Editing a minibinder against a Campylobacter DUF1018 protein

The target was a DUF1018 domain-containing protein from Campylobacter.

Target sequence: MTKKQRLLRNSLLARIHLHPFYKSAFEVGAWSEFLENSFKTNSSANLSIKELILLLDIMNGKDAIIDEIDYKGRARLNPNLATQKQITKCLSLKDELNYSDAKFREFVFKNTKKMLWKLEMINSFTKGELSKLISIMSKIKAWRDKR

Starting binder sequence: MTRRELYIRFLSAIFNRLLEKELENAKKTGKSIGSAIRKAEKRLSEQFGNKIKEVEKEEEEEQ

The two are predicted to dock like this:
Amino acid sequence: MTKKQRLLRNSLLARIHLHPFYKSAFEVGAWSEFLENSFKTNSSANLSIKELILLLDIMNGKDAIIDEIDYKGRARLNPNLATQKQITKCLSLKDELNYSDAKFREFVFKNTKKMLWKLEMINSFTKGELSKLISIMSKIKAWRDKR
Amino acid sequence: MTRRELYIRFLSAIFNRLLEKELENAKKTGKSIGSAIRKAEKRLSEQFGNKIKEVEKEEEEEQ
């Protein structure tokens, strides 16, 4: 990384950390979770300059699209996040049991202590959380099918 | 990733932290879990009501 690139990066990080969006999330301890949900990293220090520019633009209210997540310089994606196979299975079981979105969100909260604010946020749950949900729903389906 | 998708991820992270705090308070004061959820939802709406409306409006336009 050049000296010019390092100075730009530090400037972008400073602007992000001064932003009300960041301050609101940091105050309640949500910034790391937000980054993990959005960029698959728990630290803004791991974001590329392109990602930092786009993030700051969106935080400032601009219509921008992050159409490429740059994983360069990241050692690894968070390994505890649920796999796509787990998510697909969990949503398939939701449909097989005829759970409404409201019922499913209640079920998720009772078993994980997380409220699924929007259904699409199921992709931010851990392997352990999804495994538990799948196990319970599979048992419920098995009991229903025996009748 | 769109601005709407980013806001959903942001608001969801905030809500989960607010809910965690309200659940702890409810446990200490003998209040119901439902009370904690409603209080967390109220606090999210008070602080981010305009952003929530933006997310809901953009969702309708996409459908």
């Amino acid at each position: 990384m050049t000296k010019k690139q390092r100075l730009l990066r530090n400037s972008l990080l400073a602007r992000i950390h001064l932003h009300p969006f960041y301050k609101s999330a940091f105050e309640v301890g949500a910034w790391s979770e937000f980054l993990e949900n959005s960029f698959k990293t728990n630290s803004s220090a791991n974001l590329s300059i392109k990602e930092l520019i786009l993030l700051l633009d969106i935080m400032n209210g601009k219509d921008a699209i992050i159409d490429e997540i740059d994983y360069k310089g990241r050692a690894r994606l968070n390994p505890n996040l649920a796999t796509q196979k787990q998510i697909t299975k969990c949503l398939s079981l939701k449909d097989e049991l005829n759970y409404s979105d409201a019922k499913f969100r209640e079920f998720v909260f009772k078993n994980t202590k997380k409220m699924l604010w929007k259904l699409e946020m199921i992709n931010s749950f851990t392997k352990g959380e999804l495994s538990k949900l799948i196990s319970i729903m599979s048992k419920i389906k098995a009991w229903r099918d025996k009748r | 990733m769109t601005r709407r998708e980013l806001y959903i991820r942001f608001l969801s992270a905030i809500f989960n932290r607010l809910l965690e705090k309200e659940l702890e308070n409810a446990k200490k004061t003998g209040k119901s879990i439902g009370s904690a959820i409603r209080k967390a939802e109220k606090r999210l709406s008070e602080q981010f009501g305009n952003k929530i409306k933006e997310v809901e409006k953009e969702e309708e336009e996409e459908q």

All structures and changes in binding described here were computed, not measured.

The first variant, I8Y, changed an isoleucine in binder helix 1 that lay against target K118, E120 and M121. Predicted affinity was far lower than for the starting design. The binder could not be placed reliably, suggesting that the site had too little room for an aromatic ring.

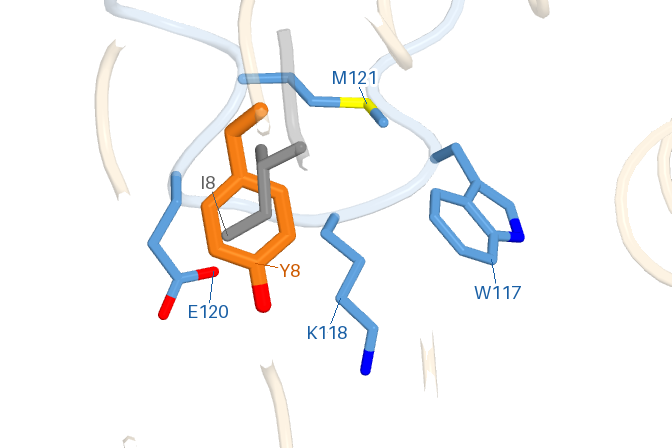
I8Y, with the old side chain in gray, the new one in orange, and target W117, K118, E120 and M121 in blue. Dashes in these pictures mark polar contacts in a single prediction; only those that persist from model to model count as bonds in the text.

R17F replaced a helix 1 arginine that touched target V28, G29 and A30 and formed a salt bridge with E33. Predicted affinity fell sharply, and the pose became uncertain. Phenylalanine has no charge to pair with E33, which may explain the loss.

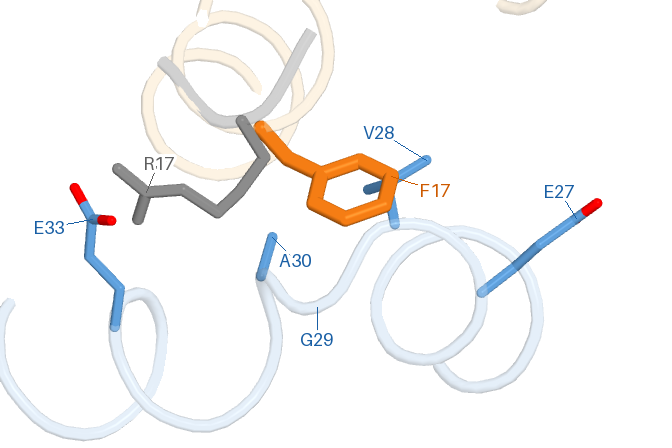
R17F laid onto the earlier pose, near target V28, G29, A30 and E33.

In helix 2, F48L changed a phenylalanine resting on target S24. This variant had much lower predicted affinity than the starting design, with no dependable pose. The smaller leucine may have covered the target less well or altered packing within the binder.

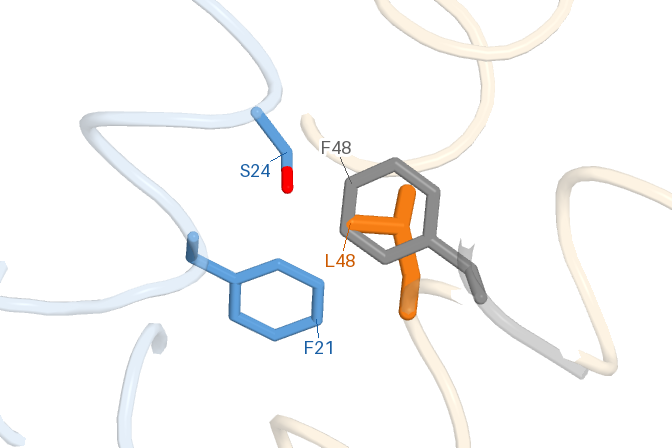
F48L beside target F21 and S24.

R9E reversed the charge of a helix 1 arginine that hydrogen-bonded to the backbone of target N37 and lay along N37, S38 and M121. Predicted affinity dropped steeply, and no clear binding mode emerged. Glutamate is shorter and cannot donate that hydrogen bond, and both differences probably mattered.

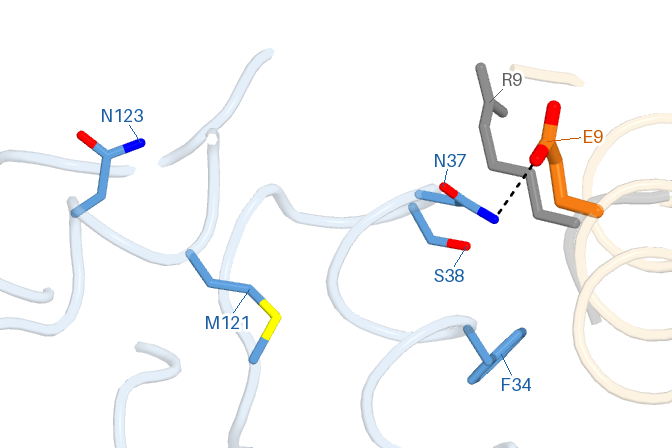
R9E among target N37, S38 and M121.

R4E made the same exchange where helix 1 formed a salt bridge with target E120. The result was far lower predicted affinity and an unreliable pose. An attractive pair of charges had presumably become a repulsive one.

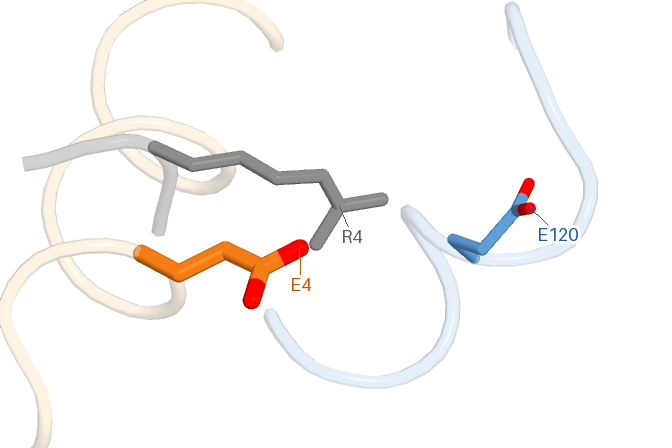
R4E opposite target E120.

L18V shortened a helix 1 leucine that only grazed target V28. Predicted affinity was much lower, and the binder's placement was unresolved. So slight a contact did not explain this, although valine's weaker preference for helices may have contributed.

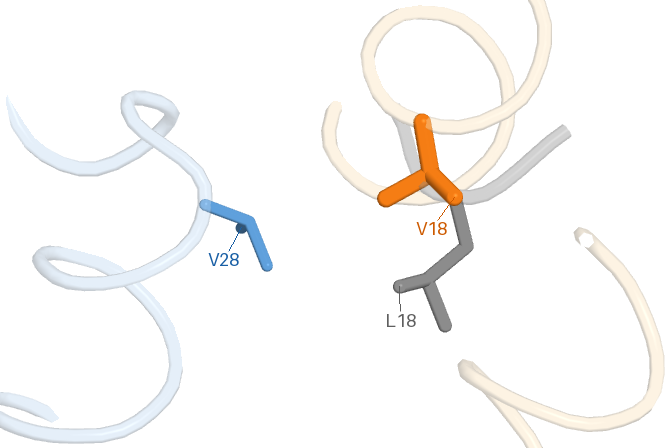
L18V near target V28.

T2M changed a threonine in the binder's opening loop that made marginal contact with target A64. Predicted affinity fell far below that of the starting design, which remained the best design so far. No trustworthy pose was found, and the contacts offered no explanation.

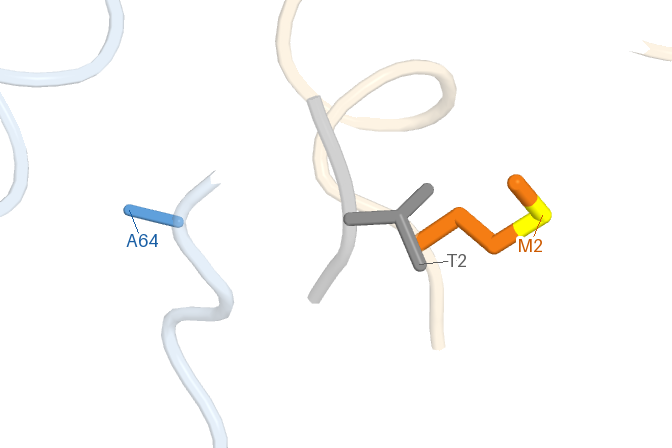
T2M laid onto the earlier pose, beside target A64.

F15L replaced a helix 1 phenylalanine that sat against target M115 and W117. Predicted affinity was higher, and this became the best design so far. L15 kept the contact with M115, while binder N16 gained a hydrogen bond to the M115 backbone, binder L19 reached M115, and binder R3 settled against target D63. Binder N16 lost its hydrogen bond to target E33, and binder L44 its contact with W117. The smaller side chain may have let the helix sit closer to M115. F15L was carried forward.

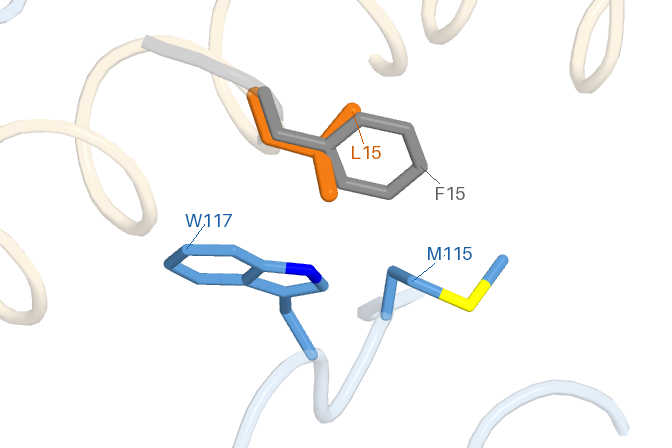
F15L against target M115 and W117.

R4E was then made in the F15L design, where binder R4 still paired with target E120. Predicted affinity was again far lower, with no settled pose. The same result in both backgrounds supported the idea that a negative charge is poorly tolerated opposite E120.

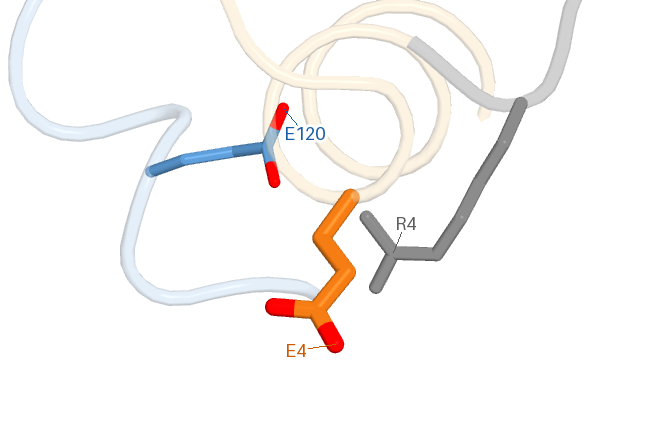
R4E laid onto the earlier pose, facing target E120.

L6I moved the branch point of a helix 1 side chain nestled against target F34, L55 and I58. Predicted affinity was essentially unchanged, and the edit was not kept. I6 still touched F34 and I58 but traded L55 for I66, apparently an even exchange within a hydrophobic patch.

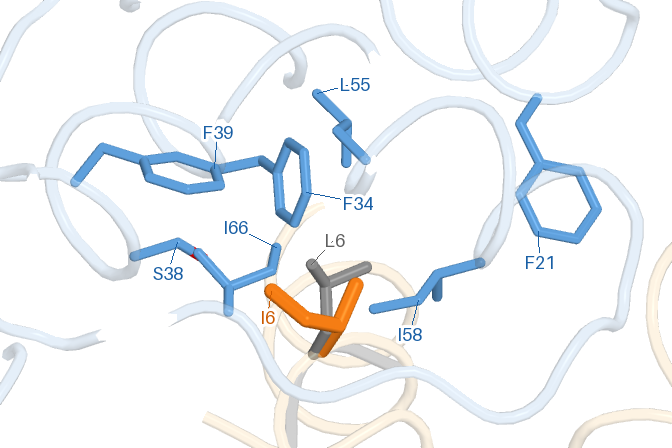
L6I among target F34, L55, I58 and I66.

I8S put a small polar residue where binder I8 touched target W117, K118, E120 and M121. Predicted affinity was far lower than for the best design so far, and the pose was uncertain. Taken with I8Y, this suggested that the site favored a hydrophobic side chain of medium size.

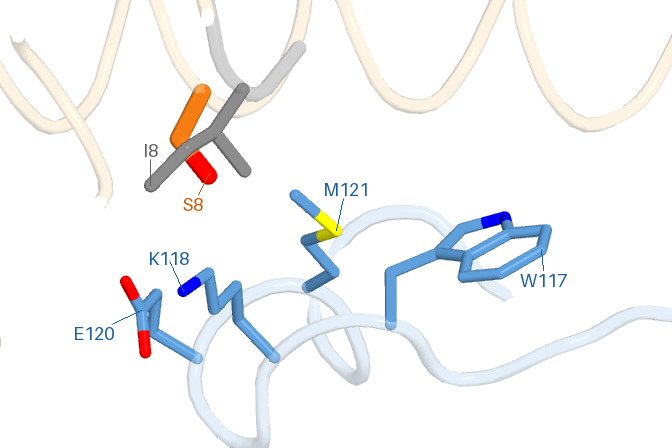
I8S with target W117, K118, E120 and M121.

M1W enlarged the binder's first residue, which contacted target S38, F39 and I66 and shared a backbone hydrogen bond with I66. A large fall in predicted affinity followed, without a reliable pose. The rigid indole may not have fitted where flexible methionine did, pulling the backbones apart.

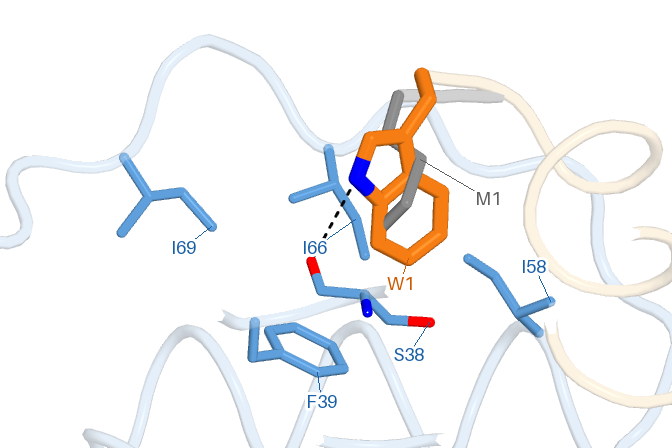
M1W beside target S38, F39 and I66.

F10K changed a helix 1 phenylalanine surrounded by target F21, A25 and F34. Predicted affinity was much lower, and the binder had no well-defined position. Placing a charge among these nonpolar residues was probably costly, as was losing the ring.

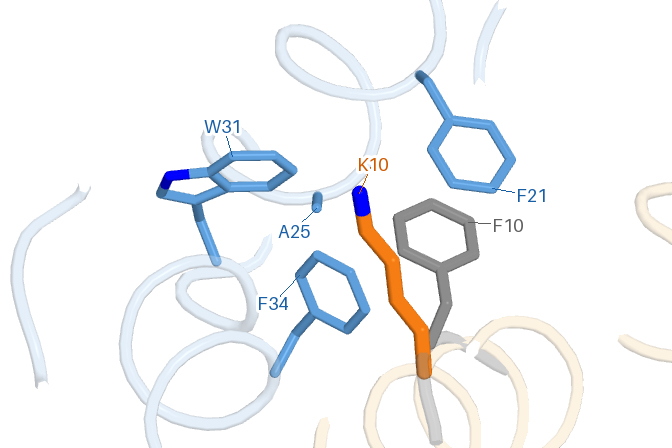
F10K laid onto the earlier pose, among target F21, A25, W31 and F34.

T2W placed a large aromatic residue at the loop position that brushed target A64. Predicted affinity dropped far below that of the best design so far, with no convincing pose. The contacts again gave no reason. Threonine just before a helix often caps it, so methionine and tryptophan may both have removed a support within the binder.

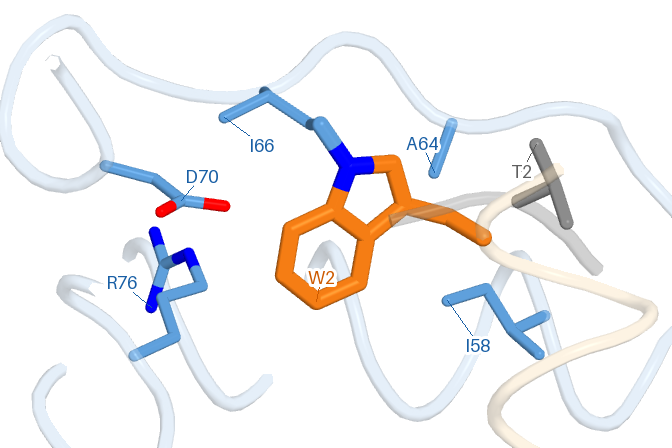
T2W near target I58, A64 and I66.

F10Y added a hydroxyl to the binder ring lying against target F21, A25 and F34. Predicted affinity rose, making F15L+F10Y the best design so far and the basis for further edits. Y10 kept those contacts and added a hydrogen bond to the F21 backbone, the likely source of the gain. Elsewhere, binder Q47 gained a hydrogen bond to target S24, while binder Y7 lost its bond to the target I58 backbone and binder F48 lost contact with F21.

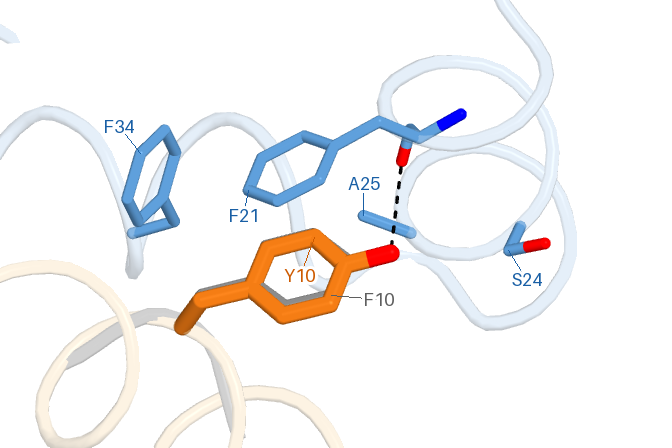
F10Y with target F21, S24, A25 and F34.

L23F enlarged a helix 1 leucine that leaned on target F109. This gave far lower predicted affinity. F23 made no lasting contact with the target, suggesting that the ring could not occupy the leucine's place. Binder R17 gained a hydrogen bond to the target G29 backbone, but binder R3 and Q47 lost theirs to target G61 and S24, respectively.

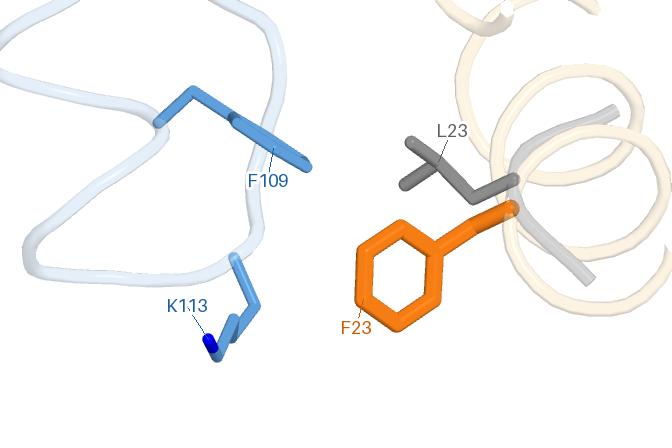
L23F near target F109 and K113.

I52V trimmed a helix 2 isoleucine in contact with target W117. Predicted affinity stayed about the same, and I52 was retained. V52 only skimmed W117, and the hydrogen bond from binder Q47 to target S24 disappeared, so neither interaction seemed decisive.

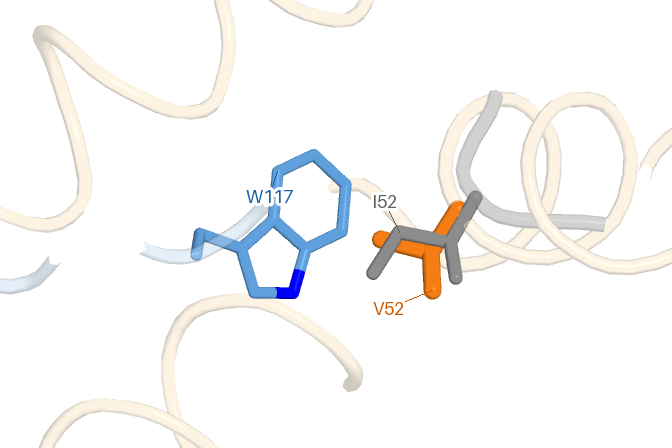
I52V beside target W117.

S12E introduced a longer, charged side chain where a helix 1 serine touched target M121. Predicted affinity fell substantially. E12 found no stable partner, and binder M1, L6 and I8 lost contact with target F39, L55 and K118, respectively, although binder R3 gained packing against target G61. Glutamate may have been too large or too polar for the site and shifted the helix.

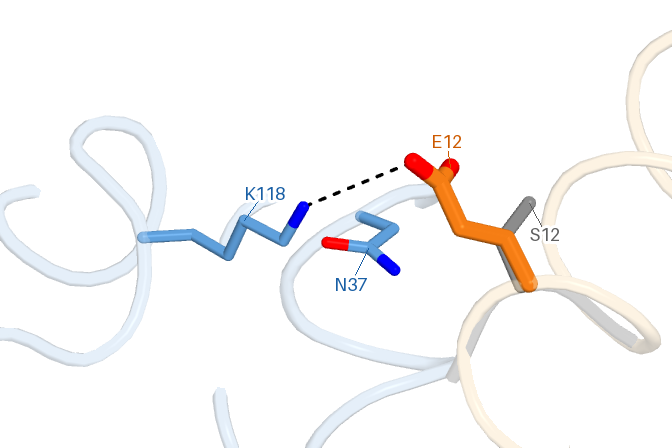
S12E near target N37 and K118, with the old binder laid onto the new pose.

Y10L replaced the binder tyrosine that lay against target F21, A25 and F34 and hydrogen-bonded to the F21 backbone. Predicted affinity was far lower than for the best design so far. L10 touched target F21, W31 and F34 but lost A25 and the hydrogen bond, and the contacts of binder R3, R9 and R17 also shifted. Alongside F10K and F10Y, this implied that the site favored an aromatic ring and that hydrophobicity alone was not enough.

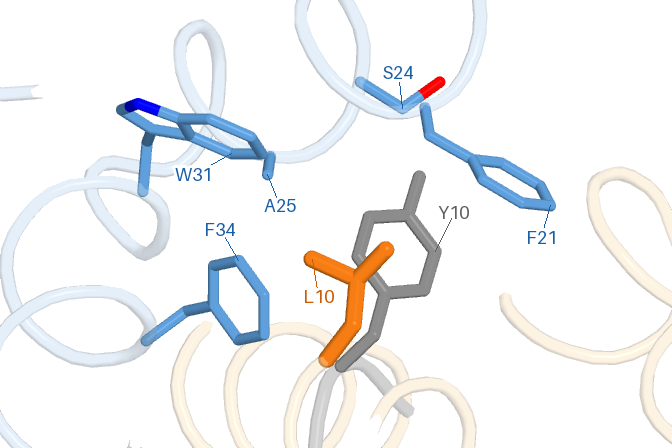
Y10L among target F21, A25, W31 and F34.

The best design overall was F15L+F10Y, with a confidently modelled interface and far higher predicted affinity than the starting design.

Final binder sequence: MTRRELYIRYLSAILNRLLEKELENAKKTGKSIGSAIRKAEKRLSEQFGNKIKEVEKEEEEEQ

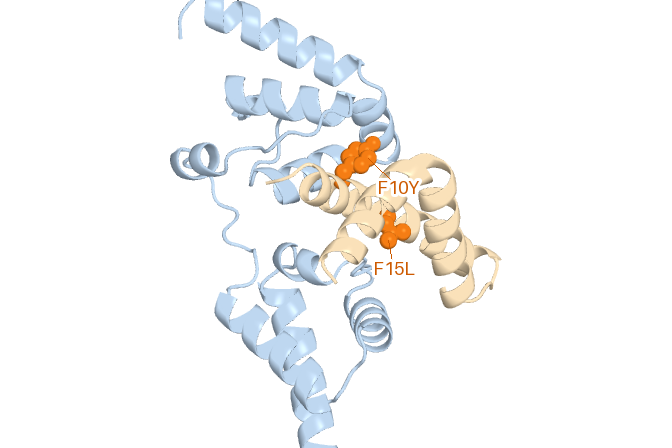
The final complex, with the target in pale blue, the binder in pale orange, and the side chains from F15L+F10Y as orange spheres.

The predictions favored a binder whose first helix carried most of the interface with closely fitted side chains. Position 10 did best with an aromatic ring against target F21, A25 and F34, especially a tyrosine able to bond to the F21 backbone. Position 15 favored leucine over phenylalanine, and in the final model it touched both target M115 and W117. Isoleucine suited position 8 near target M121, leucine suited position 23 against target F109, and position 6 accepted either. Around these, the predictions favored binder R4 and R17 opposite target E120 and E33, and binder R9 at the target N37 backbone. Binder M1, T2, S12, L18 and F48 were also worth keeping, whereas position 52 tolerated valine.

The edits to avoid, by these predictions, were those that removed the interface arginines, added bulk at binder positions 1, 8, 12 or 23, made position 8 small and polar, or took the ring from positions 10 or 48. Even positions 2 and 18, which scarcely met the target, were not free to change.